The target, an HTH luxR-type domain-containing protein from a marine metagenome: MNYENKWVRFYSEFSRHNNAFIKAFTISNPRVSSSQFRVCAYLKAGYNTREIAEEMGLSIRSVESHRYRIRRKLKVKRAESLIMHLHGQY

The starting binder, a 122-residue nanobody, numbered sequentially rather than by an antibody scheme: QVQLQESGGGLVQAGGSLRLSCAASGTNLKDNFNGWYRQAPGKERELVAGINFLGITIYADSVKGRFTISRDNAKNTVYLQMNSLKPEDTAVYYCAVIRATDDDDDDDYDYWGQGTQVTVSS

Structure prediction before any mutation:
Amino acid sequence: MNYENKWVRFYSEFSRHNNAFIKAFTISNPRVSSSQFRVCAYLKAGYNTREIAEEMGLSIRSVESHRYRIRRKLKVKRAESLIMHLHGQY
Amino acid sequence: QVQLQESGGGLVQAGGSLRLSCAASGTNLKDNFNGWYRQAPGKERELVAGINFLGITIYADSVKGRFTISRDNAKNTVYLQMNSLKPEDTAVYYCAVIRATDDDDDDDYDYWGQGTQVTVSS
């Protein structure tokens, strides 16, 4: 099982360059789960759905479901993509 | 069946210290946002300190540098160390768990303790 190690390596680098995002996002969205946060972090770093599925050990359908549920939880506007929201709001 | 049991409140002289504890059962604190809130008579309940699933902390401006939130995941317990207490800190302090789930349901199952009184005399 490699997936937690992949996350730890990714997050170590991600957190150095995205500290403000991490604080603003997680404080603003206390109901976002750890799994949902990881999907958001990968998206913020430019990963696509296929890459996220590989990194997390999930199916592509599962990542798509995560993205859908995250959009609803963050109340992303109909005209805005989740990726645009993550870059613009935090 | 989530239960939050607060302890550590009481009467203390200004400049003194107290340590509040909130032991949780029925939920894992480490997966959620854990907060200490306070409510003084005639005032609205306010967030004093919080700690999220990443261990990132937030503090009200009025308590920064004096209060410290921490979490012991093995004991499933969150603490509030309150130093340099002032009469203005007098309030009922509540432990809260703001749930974080994978679902997008309208389940706003925040859990609250019964509260513990903190009284700071001058």

The site centered on the target's Pro30–Ser33 loop and nearby helices. The binder's CDR2 lay against target Lys23, Thr26, Ile27 and Phe37, while its acidic CDR3 faced target Arg31, Arg69, Arg72 and Lys73. All structures and outcomes here were computed, and none was measured experimentally.

Step 1 introduced Phe53→Leu, Asp102→Gln and Asp107→Ser into the binder and ranked far lower than the start. Phe53 had rested against target Thr26, Ser34 and Phe37, Asp102 had hydrogen-bonded to target Ser33, and Asp107 had only grazed target Arg31. The variant could not be placed reliably, so its contacts were unknown.

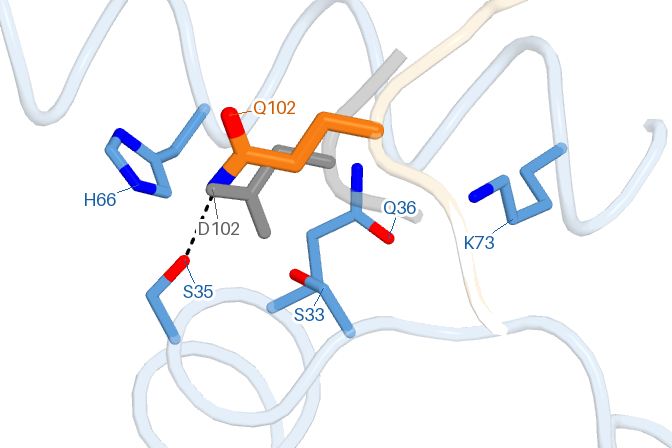
Asp102→Gln, with the old side chain in gray, the new in orange, and target residues including Ser33 and Gln36 in blue. Only one of the repeated predictions is pictured each time, with dashes for its possible hydrogen bonds; the text goes by what most predictions agree on, which may be fewer bonds.

Step 2 combined Phe53→Leu, Ile98→Gln and Asp108→Glu and was far inferior by the score, again with no dependable pose. Glutamate kept the charge that had paired with target Arg31, but glutamine put a polar amide where Ile98 had met target Pro30 and Arg31, possibly a poor match for the proline ring.

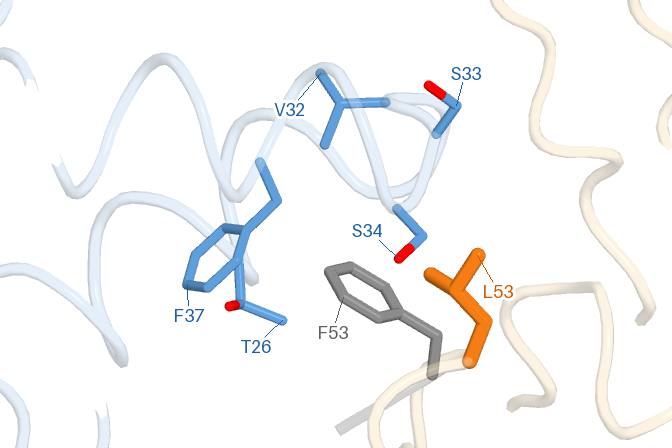
Phe53→Leu beside target Thr26, Ser34 and Phe37.

In step 3, Ile98→Asp, Arg99→Gln and Asp103→Trp were computed to be strongly unfavorable. The binder adopted a different pose: Asp98 formed a salt bridge with target Arg31, Gln99 made no lasting contact, and the backbone hydrogen bond from position 103 moved from target Lys73 to Ser65. The new charge pair apparently could not offset the rearrangement.

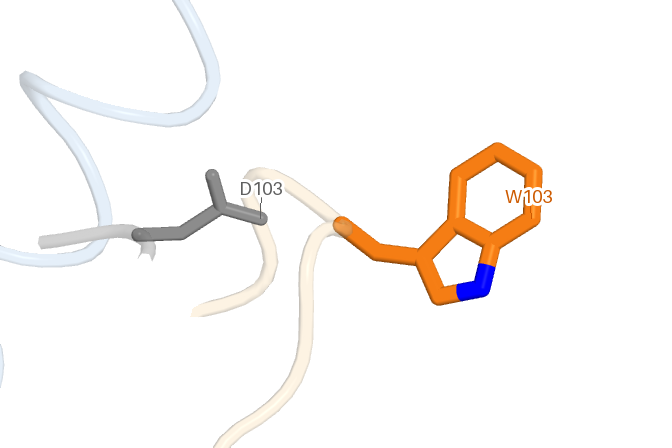
Asp103→Trp, with the old binder superimposed on the new pose.

Step 4, with Phe53→Gly, Ile98→Leu and Arg99→Ser, ranked higher and became the incumbent, the design on which further mutations were made. Arg99 had only brushed the target loop, whereas Ser99 hydrogen-bonded to target Arg31 through both backbone and side chain, perhaps also relieving repulsion between two arginines. Leu98 stayed on target Pro30.

Gly53 gave up the ring's packing, and binder Asn52 lost its bond to target Thr26. However, binder Leu54 gained target Ser34, and Ile56 shifted from target Lys23 to Tyr11 and Phe37. Removing the ring may have let CDR2 settle onto these aromatics, though no mutation was tested alone.

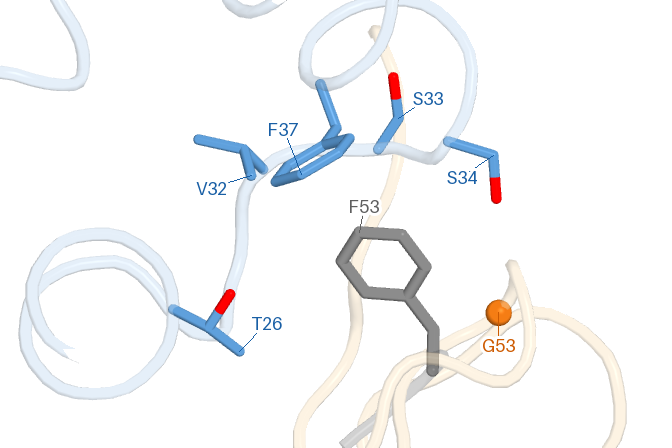
Phe53→Gly near target Thr26, Ser34 and Phe37.

Asp102→Thr, Asp108→Trp and Asp110→Tyr, in step 5, ranked far below the incumbent. Asp102 had bonded to target Ser33, and the other two had lain by target Arg31. No credible pose emerged, plausibly because three negative charges were removed opposite a basic surface.

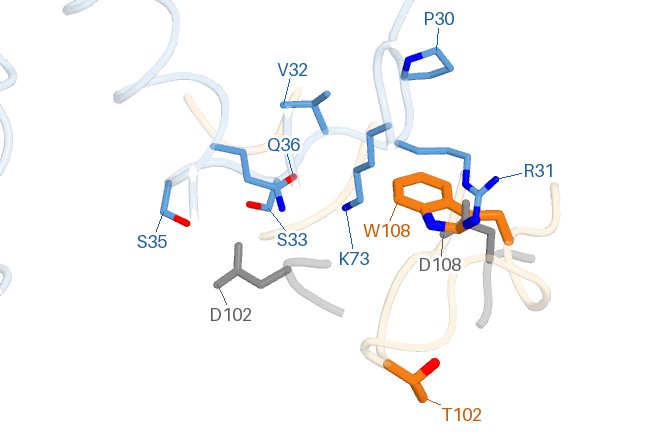
Asp108→Trp and Asp102→Thr with target Arg31, Ser33 and Lys73.

Step 6 tried Leu98→Trp, Asp102→Gln and Tyr109→Gln and was far inferior by the score. The binder's placement was uncertain. Tryptophan may have been too bulky against target Pro30, and the other mutations put at risk the hydrogen bonds from Asp102 to target Ser33 and from the Tyr109 backbone to target Arg31.

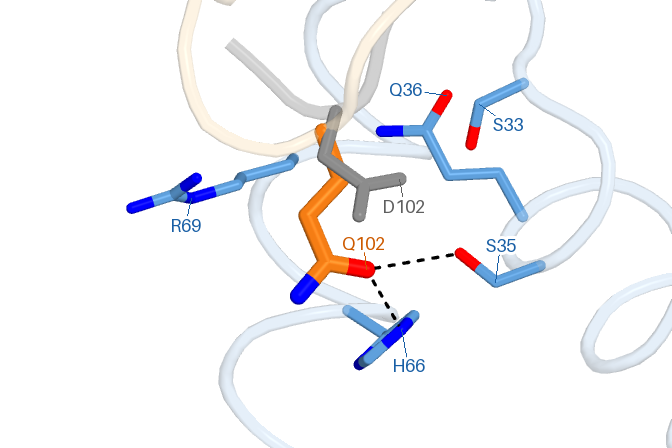
Asp102→Gln among target Ser33, Gln36 and Arg69.

Leu54→Arg, Thr101→Leu and Asp102→Ser were computed to be highly unfavorable in step 7, with no trustworthy pose. Leu54 had nestled among target Trp7, Ser34, Phe37 and Arg38, where an arginine would probably meet a like charge. The other two mutations replaced residues that had hydrogen-bonded to target Lys73 and Ser33.

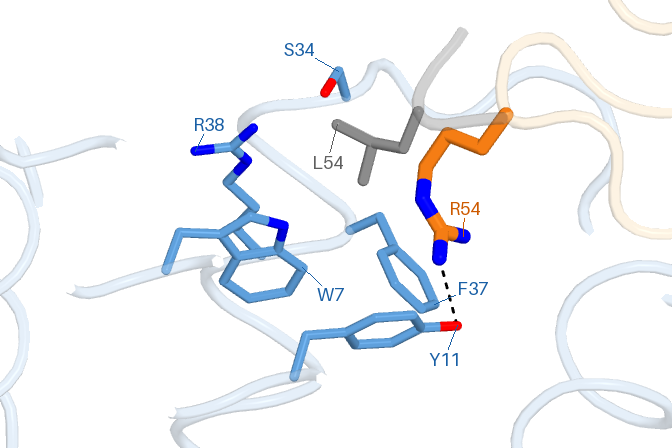
Leu54→Arg with target Trp7, Phe37 and Arg38.

Step 8 brought Ile56→Val, Thr101→Asn and Tyr109→Val, and ranked far lower. Valine shortened the side chain lying against target Tyr11 and Phe37. Thr101 and Tyr109 had bonded through their backbones, however, and without a reliable pose the contacts did not explain so large a drop.

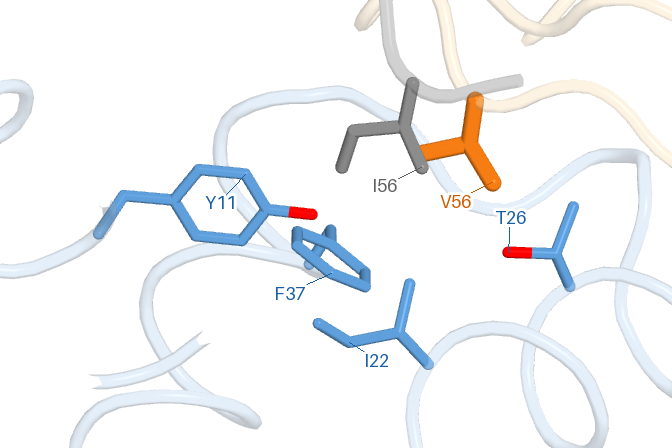
Ile56→Val beside target Tyr11, Ile22 and Phe37.

With Leu54→Phe, Ile56→Leu and Asp108→Gln, step 9 was far inferior by the score. Phe54 kept target Ser34 and Phe37 but lost Trp7 and Arg38, while Leu56 left the target's aromatics for Ile22 and Thr26. New hydrogen bonds joined Gln108 to target Arg31 and Asp102 to target Ser35, but binder Asp104 lost its salt bridge to target Arg69. Side-chain shape in CDR2 seemed to matter beyond hydrophobicity alone.

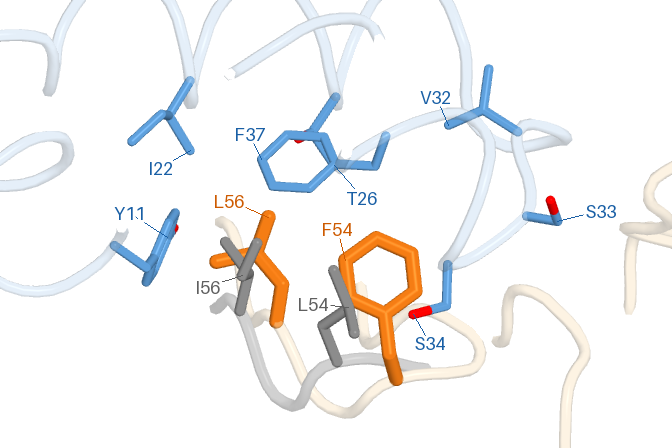
Leu54→Phe and Ile56→Leu with target Tyr11, Ile22, Thr26 and Phe37.

In step 10, Gly53→Leu, Leu54→Gln and Ser99→Trp ranked far lower and left the pose unresolved. The mutations restored bulk at 53, made the contact with target Trp7 and Phe37 polar, and removed the hydroxyl that had bonded to target Arg31. Any of these could have been responsible.

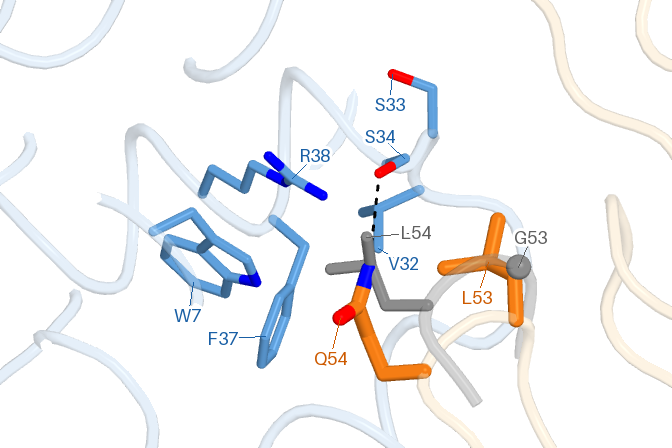
Leu54→Gln and Gly53→Leu near target Trp7, Ser34 and Phe37.

Step 11, comprising Ile58→Pro, Leu98→Ile and Asp103→His, was computed to be favorable and became the new incumbent. Pro58 kept the contacts with target Thr26 and Ile27, and the restored Ile98 reached target Arg31 as well as Pro30. His103, like the aspartate, only skimmed target Arg69 and Lys73. The extra packing or a stiffer backbone at 58 may have helped, but these small contact changes did not settle the cause.

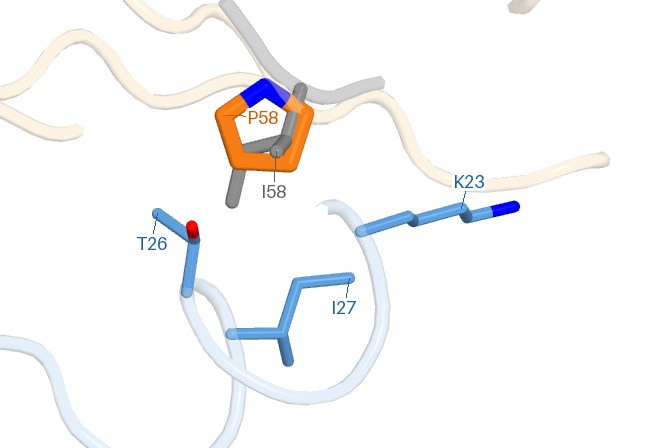
Ile58→Pro beside target Lys23, Thr26 and Ile27.

Step 12 made Phe33→Ala, Pro58→Ile and Thr101→Asp and ranked far below the new incumbent, yielding no convincing pose. Binder Phe33 had covered target Thr26 and Pro30, which a methyl group could hardly do. Thr101 had bonded to target Lys73 through its backbone, so an added charge there was no guarantee of a salt bridge.

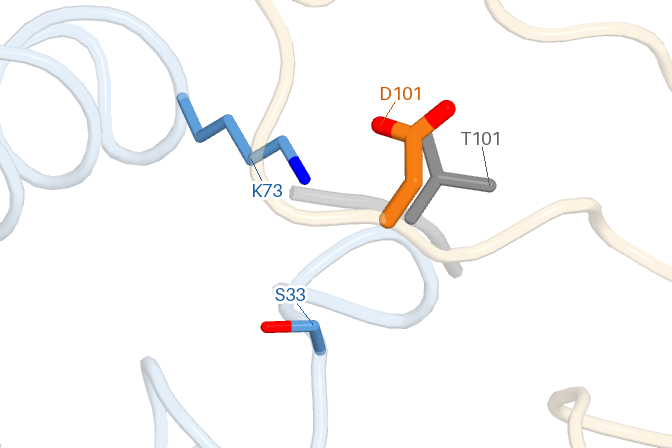
Thr101→Asp with target Ser33 and Lys73.

Phe33→Ala and Pro58→Ile recurred with Ser99→Arg in step 13, which was far inferior by the score. Again the binder could not be placed. The repetition cast suspicion on the shared pair, although arginine also replaced a hydrogen-bond partner of target Arg31 with a like charge.

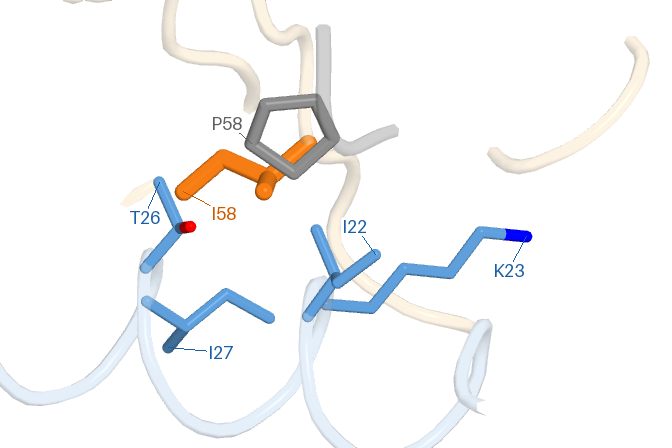
Pro58→Ile near target Lys23, Thr26 and Ile27.

In step 14, Ile56→Phe, Asp104→Asn and Tyr109→Asn were computed to be strongly unfavorable. Ile56 had fitted among target Tyr11, Ile22 and Phe37, but the larger ring retained only Ile22. Neutral Asn104 lost the salt bridges to target Arg69 and Arg72, and Asn109 lost the backbone bond to target Arg31. Binder Leu54 also left target Arg38 and Ser99 lost its bond to target Arg31, suggesting a wider loosening.

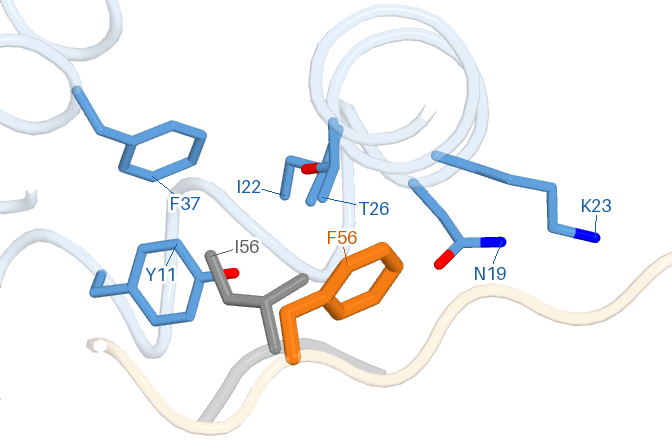
Ile56→Phe among target Tyr11, Ile22 and Phe37.

Step 15 joined Ile56→Val, Pro58→Ile and Ser99→Glu and ranked lower, though less drastically. Val56 reached only target Phe37, and Glu99 scarcely met target Arg31 despite the complementary charge. Ile58 added packing against target Lys23, but binder Leu47 came off target Ile27, and the backbones of Tyr59 and Tyr109 lost their bonds to target Lys23 and Arg31, respectively.

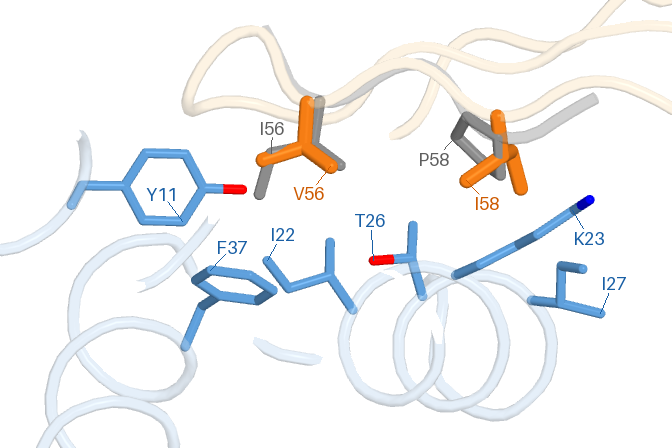
Ile56→Val and Pro58→Ile with target Tyr11, Lys23, Ile27 and Phe37.

Ile56→Leu, Tyr59→Ile and Tyr109→Leu left step 16 far inferior by the score. Leu56 kept the target's aromatics but lost its Ile22. Both tyrosine positions lost their backbone hydrogen bonds, so the rings may have helped position the main chain. Binder Leu54 also parted from target Arg38, while target Arg31 lost its bond from Ser99 and its packing against Asp108.

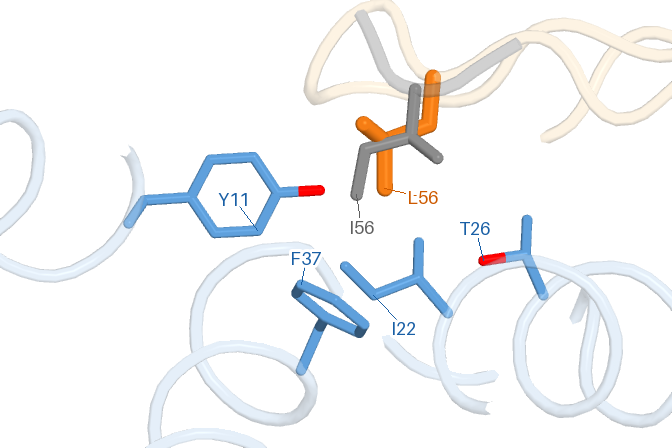
Ile56→Leu beside target Tyr11, Ile22 and Phe37.

Step 17 introduced Gly53→Ser, Ser99→Glu and Ala100→Tyr and ranked far lower, with no well-defined pose. Gly53 had sat near target Ser34, and Ser99 and Ala100 against target Arg31. All three side chains grew, so crowding was a plausible cause.

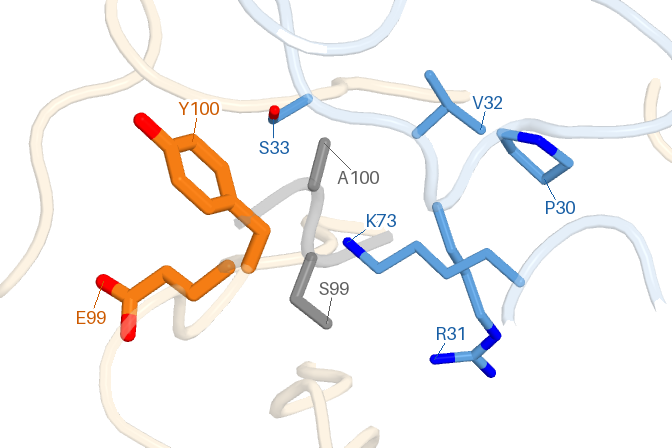
Ala100→Tyr and Ser99→Glu near target Pro30, Arg31 and Lys73.

The best design was that of step 11, which ranked far higher than the start and had a confidently predicted interface. It carried Phe53→Gly, Ile58→Pro, Arg99→Ser and Asp103→His, with position 98 back at isoleucine.

Its sequence: QVQLQESGGGLVQAGGSLRLSCAASGTNLKDNFNGWYRQAPGKERELVAGINGLGITPYADSVKGRFTISRDNAKNTVYLQMNSLKPEDTAVYYCAVISATDHDDDDDYDYWGQGTQVTVSS

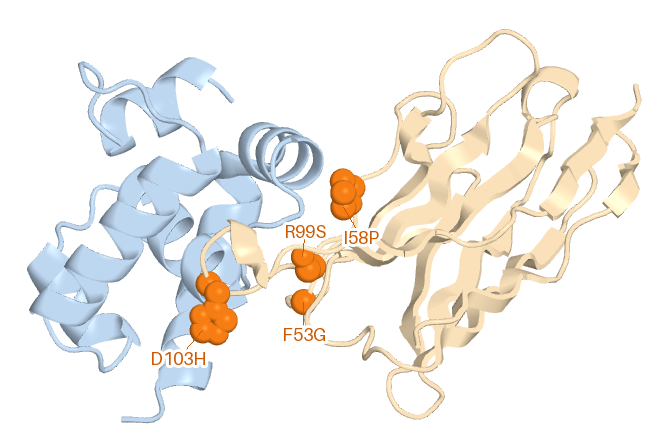
The final complex, with the target in pale blue, the binder in pale orange, and side chains that differ from the start as orange spheres.

Because mutations always came in threes, the preferences at single positions remained inferences. On the target's hydrophobic face, the predictions favored closely fitted aliphatic side chains: Leu54 against target Ser34, Phe37 and Arg38, Ile56 among target Tyr11, Ile22 and Phe37, and Pro58 on target Thr26 and Ile27, with glycine at 53. Over target Pro30, they favored the binder's aromatic Phe33 and branched Ile98.

On the basic face, they favored small residues and well-placed acids. Target Arg31 was surrounded by binder Ser99 and Ala100, the carboxylates of Asp108 and Asp110, and the Tyr109 backbone. Asp102 bonded to target Ser33, the Thr101 backbone to target Lys73, and Asp104 bridged target Arg69 and Arg72. For predicted binding, the changes to avoid were stripping those acids, enlarging 99 or 100, making 54 polar, reshaping 56 even conservatively, and removing the binder's rings at 33 and 109.